# Nanobody mutations against flagellar protein FliT

The target was flagellar protein FliT from the PVC group.

Target sequence: MSDQEIIAVLVKERERCRQLVQLYQSLRAARDQGALPDPEVLQTANRILTQVLTHIRDLPRKPSTSLDTEDNRQEARRLLREIGDLLERAIVAERETRERATPKPAPPAGAVMNRAMRMYAGT

Starting nanobody, numbered sequentially along the chain: QVQLVESGGGLVQPGGRLRLSCAASGFTDIPFRMQWYRQSPGTERELVAAIGVWSGRTDYGDSVKGRFTISRDNAKTTVYLEMNSLKPEDTATYYCSALTHKTEYWGRGTQVTVSS

Predicted structure:
């Protein structure tokens, strides 16, 4: 997998994370107005979270051989920190709406993100 | 199996400083956010400081901004709270908290007493 392919995956997952945050913010806003959560919005949010974690999990396990330049390493690191921030915000918001919803099984977010951060962001 | 162990509490004079530590172990789903809360008898727990594990972002309660600093040692999964310019109002039990996707874990707490 080339540097461009890895960066393209991270760019796409960042966009999915932005969508995820918007969905959970809309559920939170509806809850604050006394409305029940929309089941289709909940289902879409769970699907997006699962996709993000699956696609990040499936990145190459030895990224140091896949990223050829310091510029590409810095870009991947920046993208993973942005994804991490967005996921942290999304998961907090999801927990605040969980009163009625049981999440579908998803890859373990902590393990997935911590591995990706170690491999691509140097943490 | 999951353990959060706080340390570094004690008795200190007003204007003094302390450094709290929280050692985290036993996680299968590694936390994405680590937090310090405090509680005095008869009050609700209040957020003191938080750090995002993936992002590195920090947040502070209004009453401690500029005096307290949260930091994290990625290698040991240890979180610190550096407390400067301590006031009698900072007297409380301080709790470490770890947030995972599934649940929130709490330590047993460490006492901080600021008194003459």
């Amino acid at each position: 997998m080339s540097d461009q392919e890895i960066i393209a995956v991270l760019v796409k997952e960042r966009e999915r994370c932005r969508q995820l945050v918007q969905l959970y913010q809309s559920l939170r806003a509806a809850r604050d107005q006394g409305a029940l959560p929309d089941p289709e919005v909940l289902q879409t949010a769970n699907r997006i979270l699962t996709q993000v974690l699956t696609h990040i999990r499936d990145l190459p396990r030895k990224p140091s051989t896949s990223l050829d330049t310091e510029d590409n390493r810095q870009e991947a690191r920046r993208l993973l920190r942005e994804i991490g921030d967005l996921l942290e915000r999304a998961i907090v918001a999801e927990r605040e709406t969980r009163e009625r919803a049981t999440p579908k099984p998803a890859p373990p977010a902590g393990a997935v993100m911590n591995r990706a951060m170690r491999m691509y962001a140097g943490t | 199996q999951v353990q959060l162990v706080e340390s570094g509490g004690g008795l200190v004079q007003p204007g003094g400083r302390l450094r709290l530590s929280c050692a985290a172990s036993g996680f299968t789903d590694i936390p994405f956010r680590m937090q310090w809360y405090r509680q005095s008898p008869g009050t609700e727990r209040e957020l003191v400081a938080a750090i995002g594990v993936w992002s590195g972002r920090t947040d502070y309660g209004d009453s401690v901004k500029g005096r307290f600093t949260i930091s994290r040692d990625n290698a040991k999964t240890t979180v610190y709270l550096e407390m400067n310019s301590l006031k009698p109002e900072d007297t409380a039990t301080y709790y470490c908290s770890a947030l995972t996707h599934k649940t929130e874990y709490w330590g047993r707490g460490t006492q901080v007493t600021v008194s003459s």

All structures and effects on binding described here were computed, not measured.

## Step 1: F32->L

Predicted affinity fell with F32->L, and the starting design remained the parent sequence. In the binder's CDR1, F32 had rested against E88, I91 and V92 on a target helix. The variant could not be docked reliably. Leucine is also hydrophobic, so the loss may reflect a need for the particular shape of the phenyl ring.

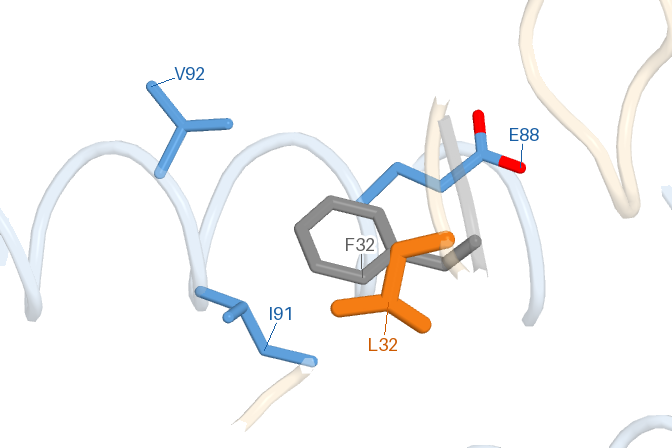
F32->L laid onto the parent's pose near target E88, I91 and V92, with the old side chain gray, the new one orange and target residues blue. In every panel, a dashed line is a polar contact in that particular model; the text goes by what most predictions agree on, which may be fewer bonds.

## Step 2: F32->V + L99->A

F32->V + L99->A came out far behind in the prediction and was dropped. Both mutations shortened hydrophobic side chains, F32 over target E88, I91 and V92, and L99 in CDR3 against target R95. No dependable binding mode remained. Lost packing was a likely cause, though this step could not apportion it.

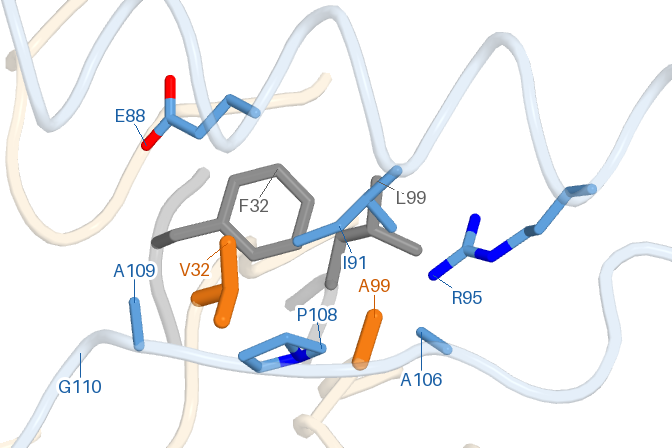
F32->V + L99->A, with target residues including E88, I91 and R95.

## Step 3: W54->L

W54->L was predicted to weaken binding greatly, so the parent sequence was kept. From CDR2, W54 had bridged two helical stretches of the target, touching G84, L87, E88 and I91 in one and A109 and M113 in the other. It also hydrogen-bonded to target N114 and, through its backbone, to E88. Leucine has neither the broad indole surface nor its NH donor, which may explain why the variant found no clear position.

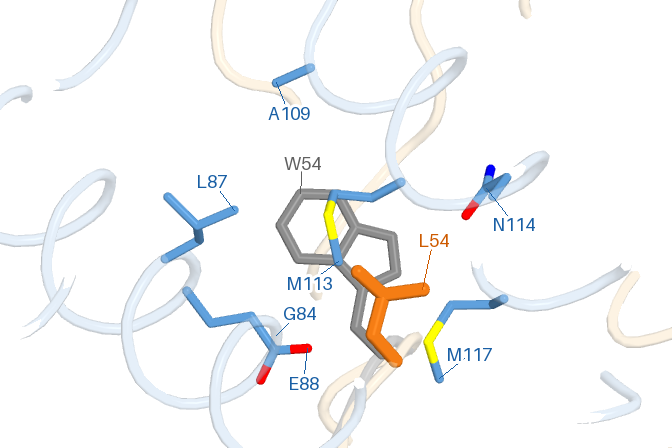
W54->L overlaid on the parent's pose, with target residues including L87, E88, M113 and N114.

## Step 4: I30->L + S55->H

Predicted binding was reduced by I30->L + S55->H, and neither was retained. I30 in CDR1 had touched target N114. S55 in CDR2 had sat against target D85 and hydrogen-bonded to E88 through both backbone and side chain. The variant's placement was uncertain. A bulky imidazole may have been unable to copy serine's short-range bond, but the leucine could also have contributed.

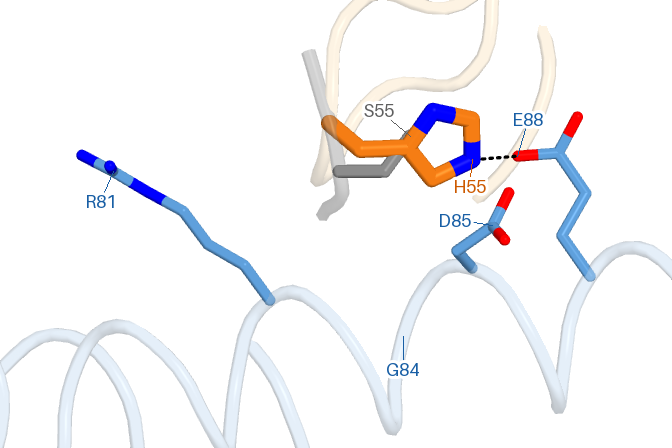
S55->H beside target R81, G84, D85 and E88.

## Step 5: W54->Y + T100->W

A large predicted loss followed W54->Y + T100->W, leaving the parent sequence unchanged. Tyrosine kept an aromatic ring at binder position 54, but with less surface and a differently placed donor for target N114. In CDR3, a much larger side chain replaced T100, which had only grazed target R95. With no trustworthy model of the complex, either mutation could have been responsible.

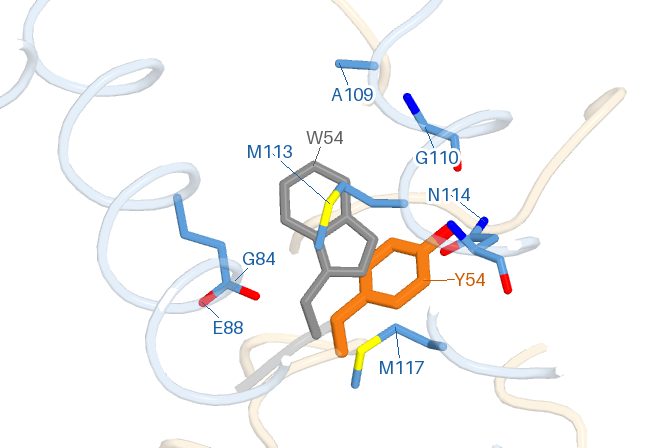
W54->Y placed on the parent's pose, with target residues including E88, A109, M113 and N114.

## Step 6: V53->Y

V53->Y came out behind in the prediction and was not kept. This CDR2 residue had engaged target E88 through a backbone hydrogen bond, which tyrosine could in principle also make. The variant nevertheless lacked a well-defined pose. The old contact did not explain this, although the larger side chain may have disturbed the loop carrying W54.

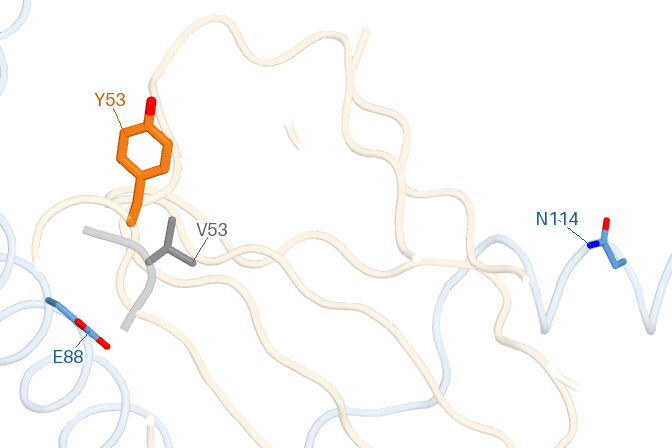
V53->Y with target E88 and N114.

## Step 7: I30->Q + G52->K

With I30->Q + G52->K, predicted affinity fell sharply, and the pair was discarded. Glutamine made the binder's contact point with target N114 polar. Lysine added a positive charge in CDR2, where G52 had just brushed target E88. That might seem complementary, but the target's R89 lay next to E88 and could have repelled it. The complex was too uncertain to test this idea or separate the mutations.

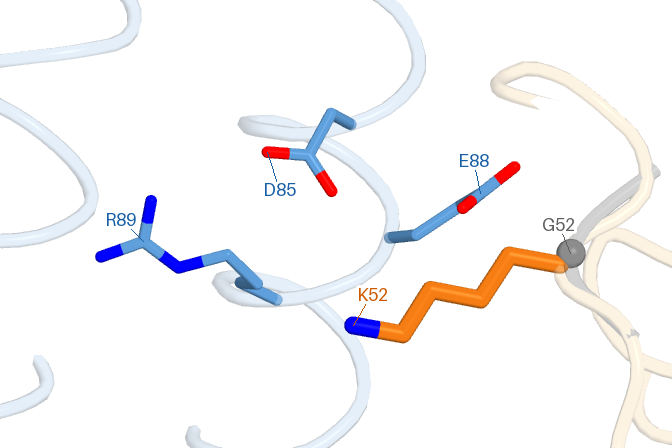
G52->K superimposed on the parent's pose near target D85, E88 and R89.

## Step 8: F32->R

Predicted binding was greatly reduced by F32->R, so the starting design stayed the parent sequence. No convincing arrangement replaced the contacts of F32 with target E88, I91 and V92. Although arginine can pair with glutamate, a flexible, charged side chain was probably a poor cover for the hydrophobic I91 and V92.

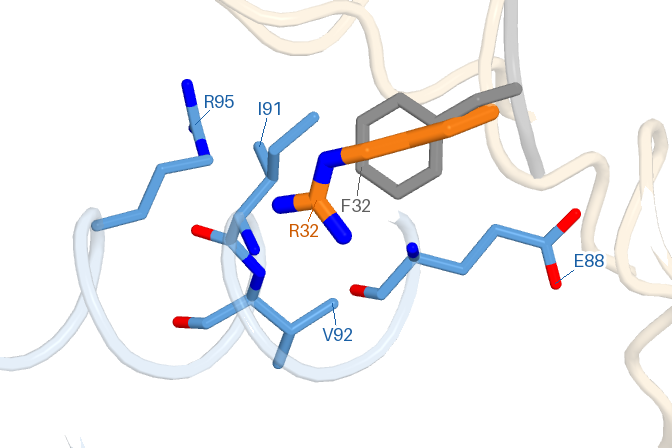
F32->R laid onto the parent's pose beside target E88, I91, V92 and R95.

## Step 9: G52->Y

Predicted affinity rose with G52->Y, and this variant became the parent sequence. Where glycine had scarcely reached target E88, the tyrosine lay against it. The backbone hydrogen bond from binder V53 to E88 disappeared, but the added packing apparently outweighed it. The position evidently had room for a large side chain, so bulk alone was unlikely to explain the lysine variant in step 7.

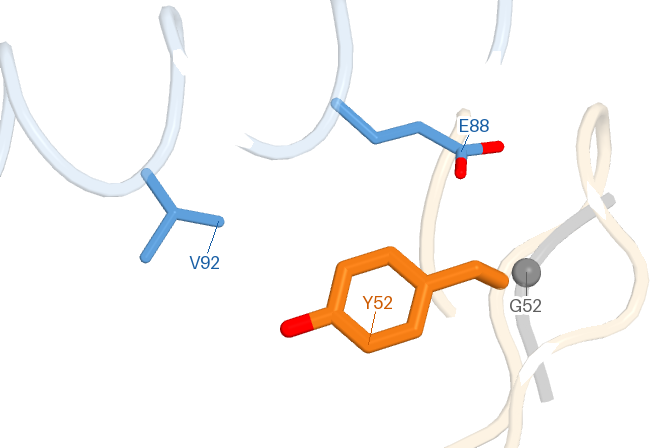
G52->Y next to target E88 and V92.

## Step 10: H101->Y

H101->Y was predicted to strengthen binding and was carried forward. In the parent sequence, this CDR3 histidine touched target L49 and I91. Tyrosine kept those contacts and added backbone hydrogen bonds to target R95 and R98. Because these came from the main chain, the larger ring may have helped by seating the loop more favorably.

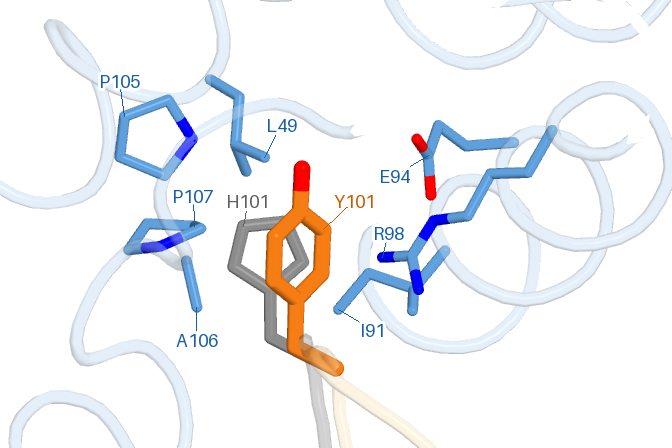
H101->Y among target residues including L49, I91, E94 and R98.

## Step 11: I30->M + Y101->F

I30->M + Y101->F gave a large predicted loss, and the step 10 design remained the parent sequence. Binder I30, by then resting on target G110 and A111, became a methionine that only skimmed G110 and N114. Binder F101 kept target I91 and the backbone bond to R95, but lost L49 and the bond to R98, touching P107 and A109 instead. The missing hydroxyl may have let the ring shift, though the looser CDR1 contact was equally plausible as a cause.

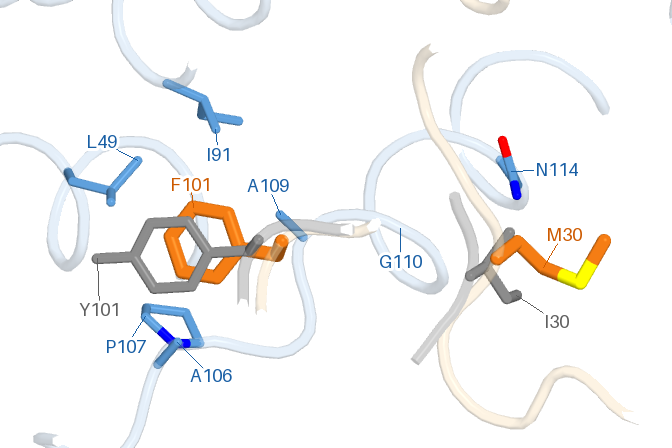
I30->M + Y101->F, with target residues including L49, I91, P107 and G110.

## Step 12: G56->N + L99->Y

Predicted affinity fell steeply for G56->N + L99->Y, and both were set aside. G56 in CDR2 had made no consistent contact with the target, while binder L99 had leaned on target R95. The variant could not be positioned with confidence. Replacing glycine may have strained the CDR2 turn, or tyrosine may have fitted poorly beside R95.

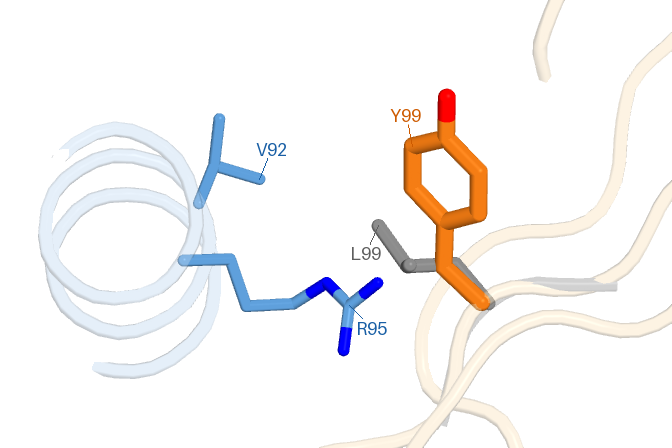
L99->Y overlaid on the parent's pose near target V92 and R95.

## Step 13: F32->W

F32->W finished far behind in the prediction and was not adopted. Tryptophan preserved the aromatic character of the binder side chain covering target E88, I91 and V92, yet no reliable complex emerged. Together with the leucine and arginine results, this suggested a site closely matched to phenylalanine, where a larger ring was no substitute.

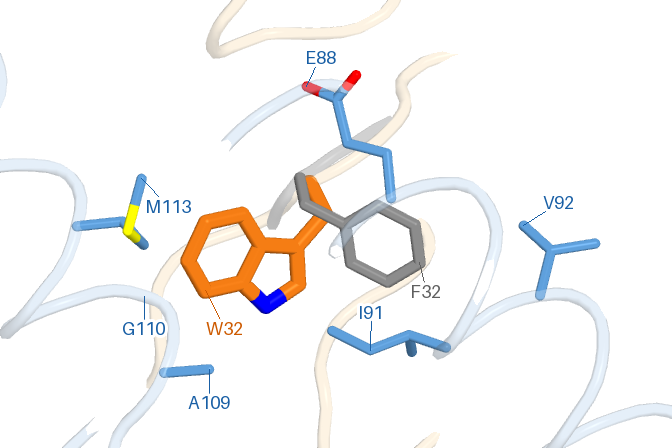
F32->W placed on the parent's pose, with target residues including E88, I91, V92 and M113.

## Step 14: F32->V

On its own, F32->V greatly reduced predicted binding, and the parent sequence again stood. The short, branched valine probably could not span target E88, I91 and V92 as the ring had, and its binding mode was unresolved. This mutation might therefore have sufficed for the loss in step 2, although the parent sequence had since changed.

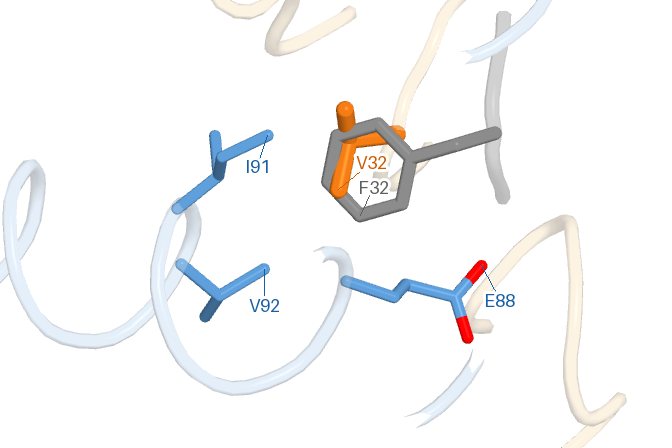
F32->V beside target E88, I91 and V92.

## Step 15: K102->N + E104->D

K102->N + E104->D produced a predicted gain and became the parent sequence. In CDR3, K102 had made backbone hydrogen bonds to target R95 and R98. Asparagine instead hydrogen-bonded to R98 and to the backbone of target K104. Binder E104 had hardly met R95, whereas the shorter aspartate formed a salt bridge with it. Binder Y101 also gained contact with target K104, while binder L99 lost its contact with R95.

Removing a positive charge and repositioning a negative one plausibly suited this basic part of the target, but neither mutation was tested alone.

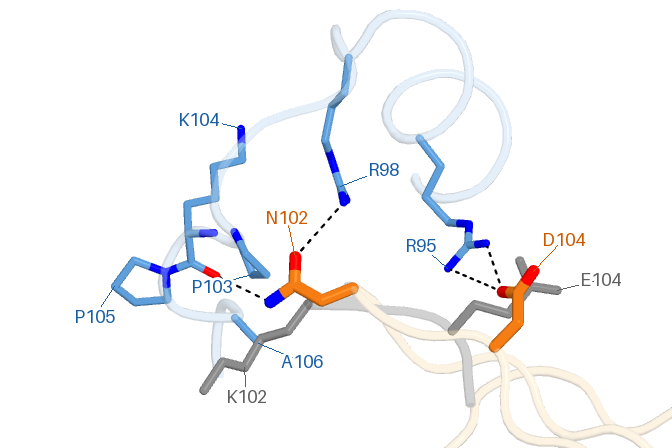
K102->N + E104->D, with target residues including R95, R98 and K104.

## Step 16: I30->F + T100->S

Predicted binding was improved by I30->F + T100->S, and both were kept. In this parent sequence, binder I30 touched target G110, and phenylalanine extended the contact to A111. These small residues probably left a helix surface on which a flat ring could lie. Binder S100 preserved threonine's backbone hydrogen bond to target R95, and framework residue N74 gained contact with target T123. The gain could not be assigned to either mutation alone.

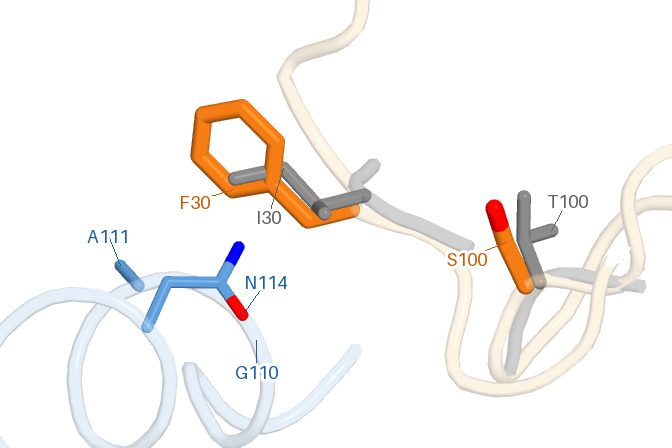
I30->F + T100->S, with target G110, A111 and N114.

## Final design

The step 16 design was the best overall, far ahead of the start in predicted affinity and with a confidently modelled interface. It carried I30->F + G52->Y + T100->S + H101->Y + K102->N + E104->D.

Final sequence: QVQLVESGGGLVQPGGRLRLSCAASGFTDFPFRMQWYRQSPGTERELVAAIYVWSGRTDYGDSVKGRFTISRDNAKTTVYLEMNSLKPEDTATYYCSALSYNTDYWGRGTQVTVSS

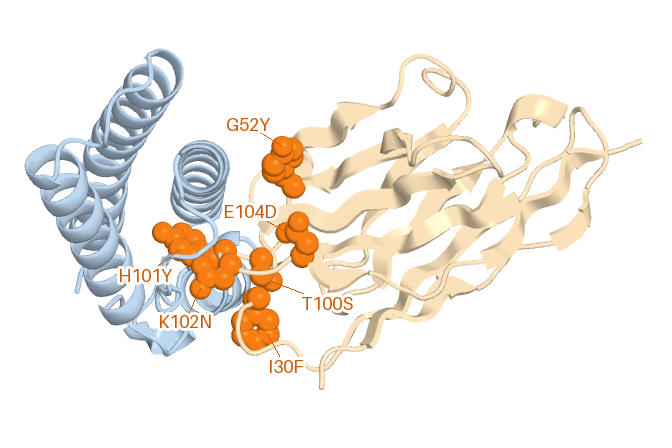
The whole final complex, with the target pale blue, the binder pale orange and side chains that differ from the start as orange spheres.

## What the predictions favored against FliT

The predictions favored an aromatic core over the target helix around E88, I91 and V92. Binder position 32 needed phenylalanine, since smaller, larger and charged replacements all lost ground. Tryptophan at 54 reached across to target M113 and N114, and tyrosine at 52 added packing against E88. Binder S55 and the backbones of V53 and W54 hydrogen-bonded to E88 in the final model, while binder R57 paired with target D85 despite lying near the like-charged R89.

In CDR3, tyrosine was favored at 101, where it finally lay between target I91 and the loop containing R98, K104, A106 and P107, and hydrogen-bonded to target E94. Neutral polar N102 and acidic D104 on the binder complemented the target's R98 and R95. Binder F30, covering target G110 and A111, was favored in combination with S100.

The clearest changes to avoid in the binder were replacing F32, shrinking W54 to leucine and putting tyrosine at 53. Variants with lysine at 52, tyrosine at 54, histidine at 55, asparagine at 56, alanine or tyrosine at 99, tryptophan at 100, phenylalanine at 101, or leucine, glutamine or methionine at 30 were also predicted to bind less well, but each carried a second mutation, so those warnings were weaker.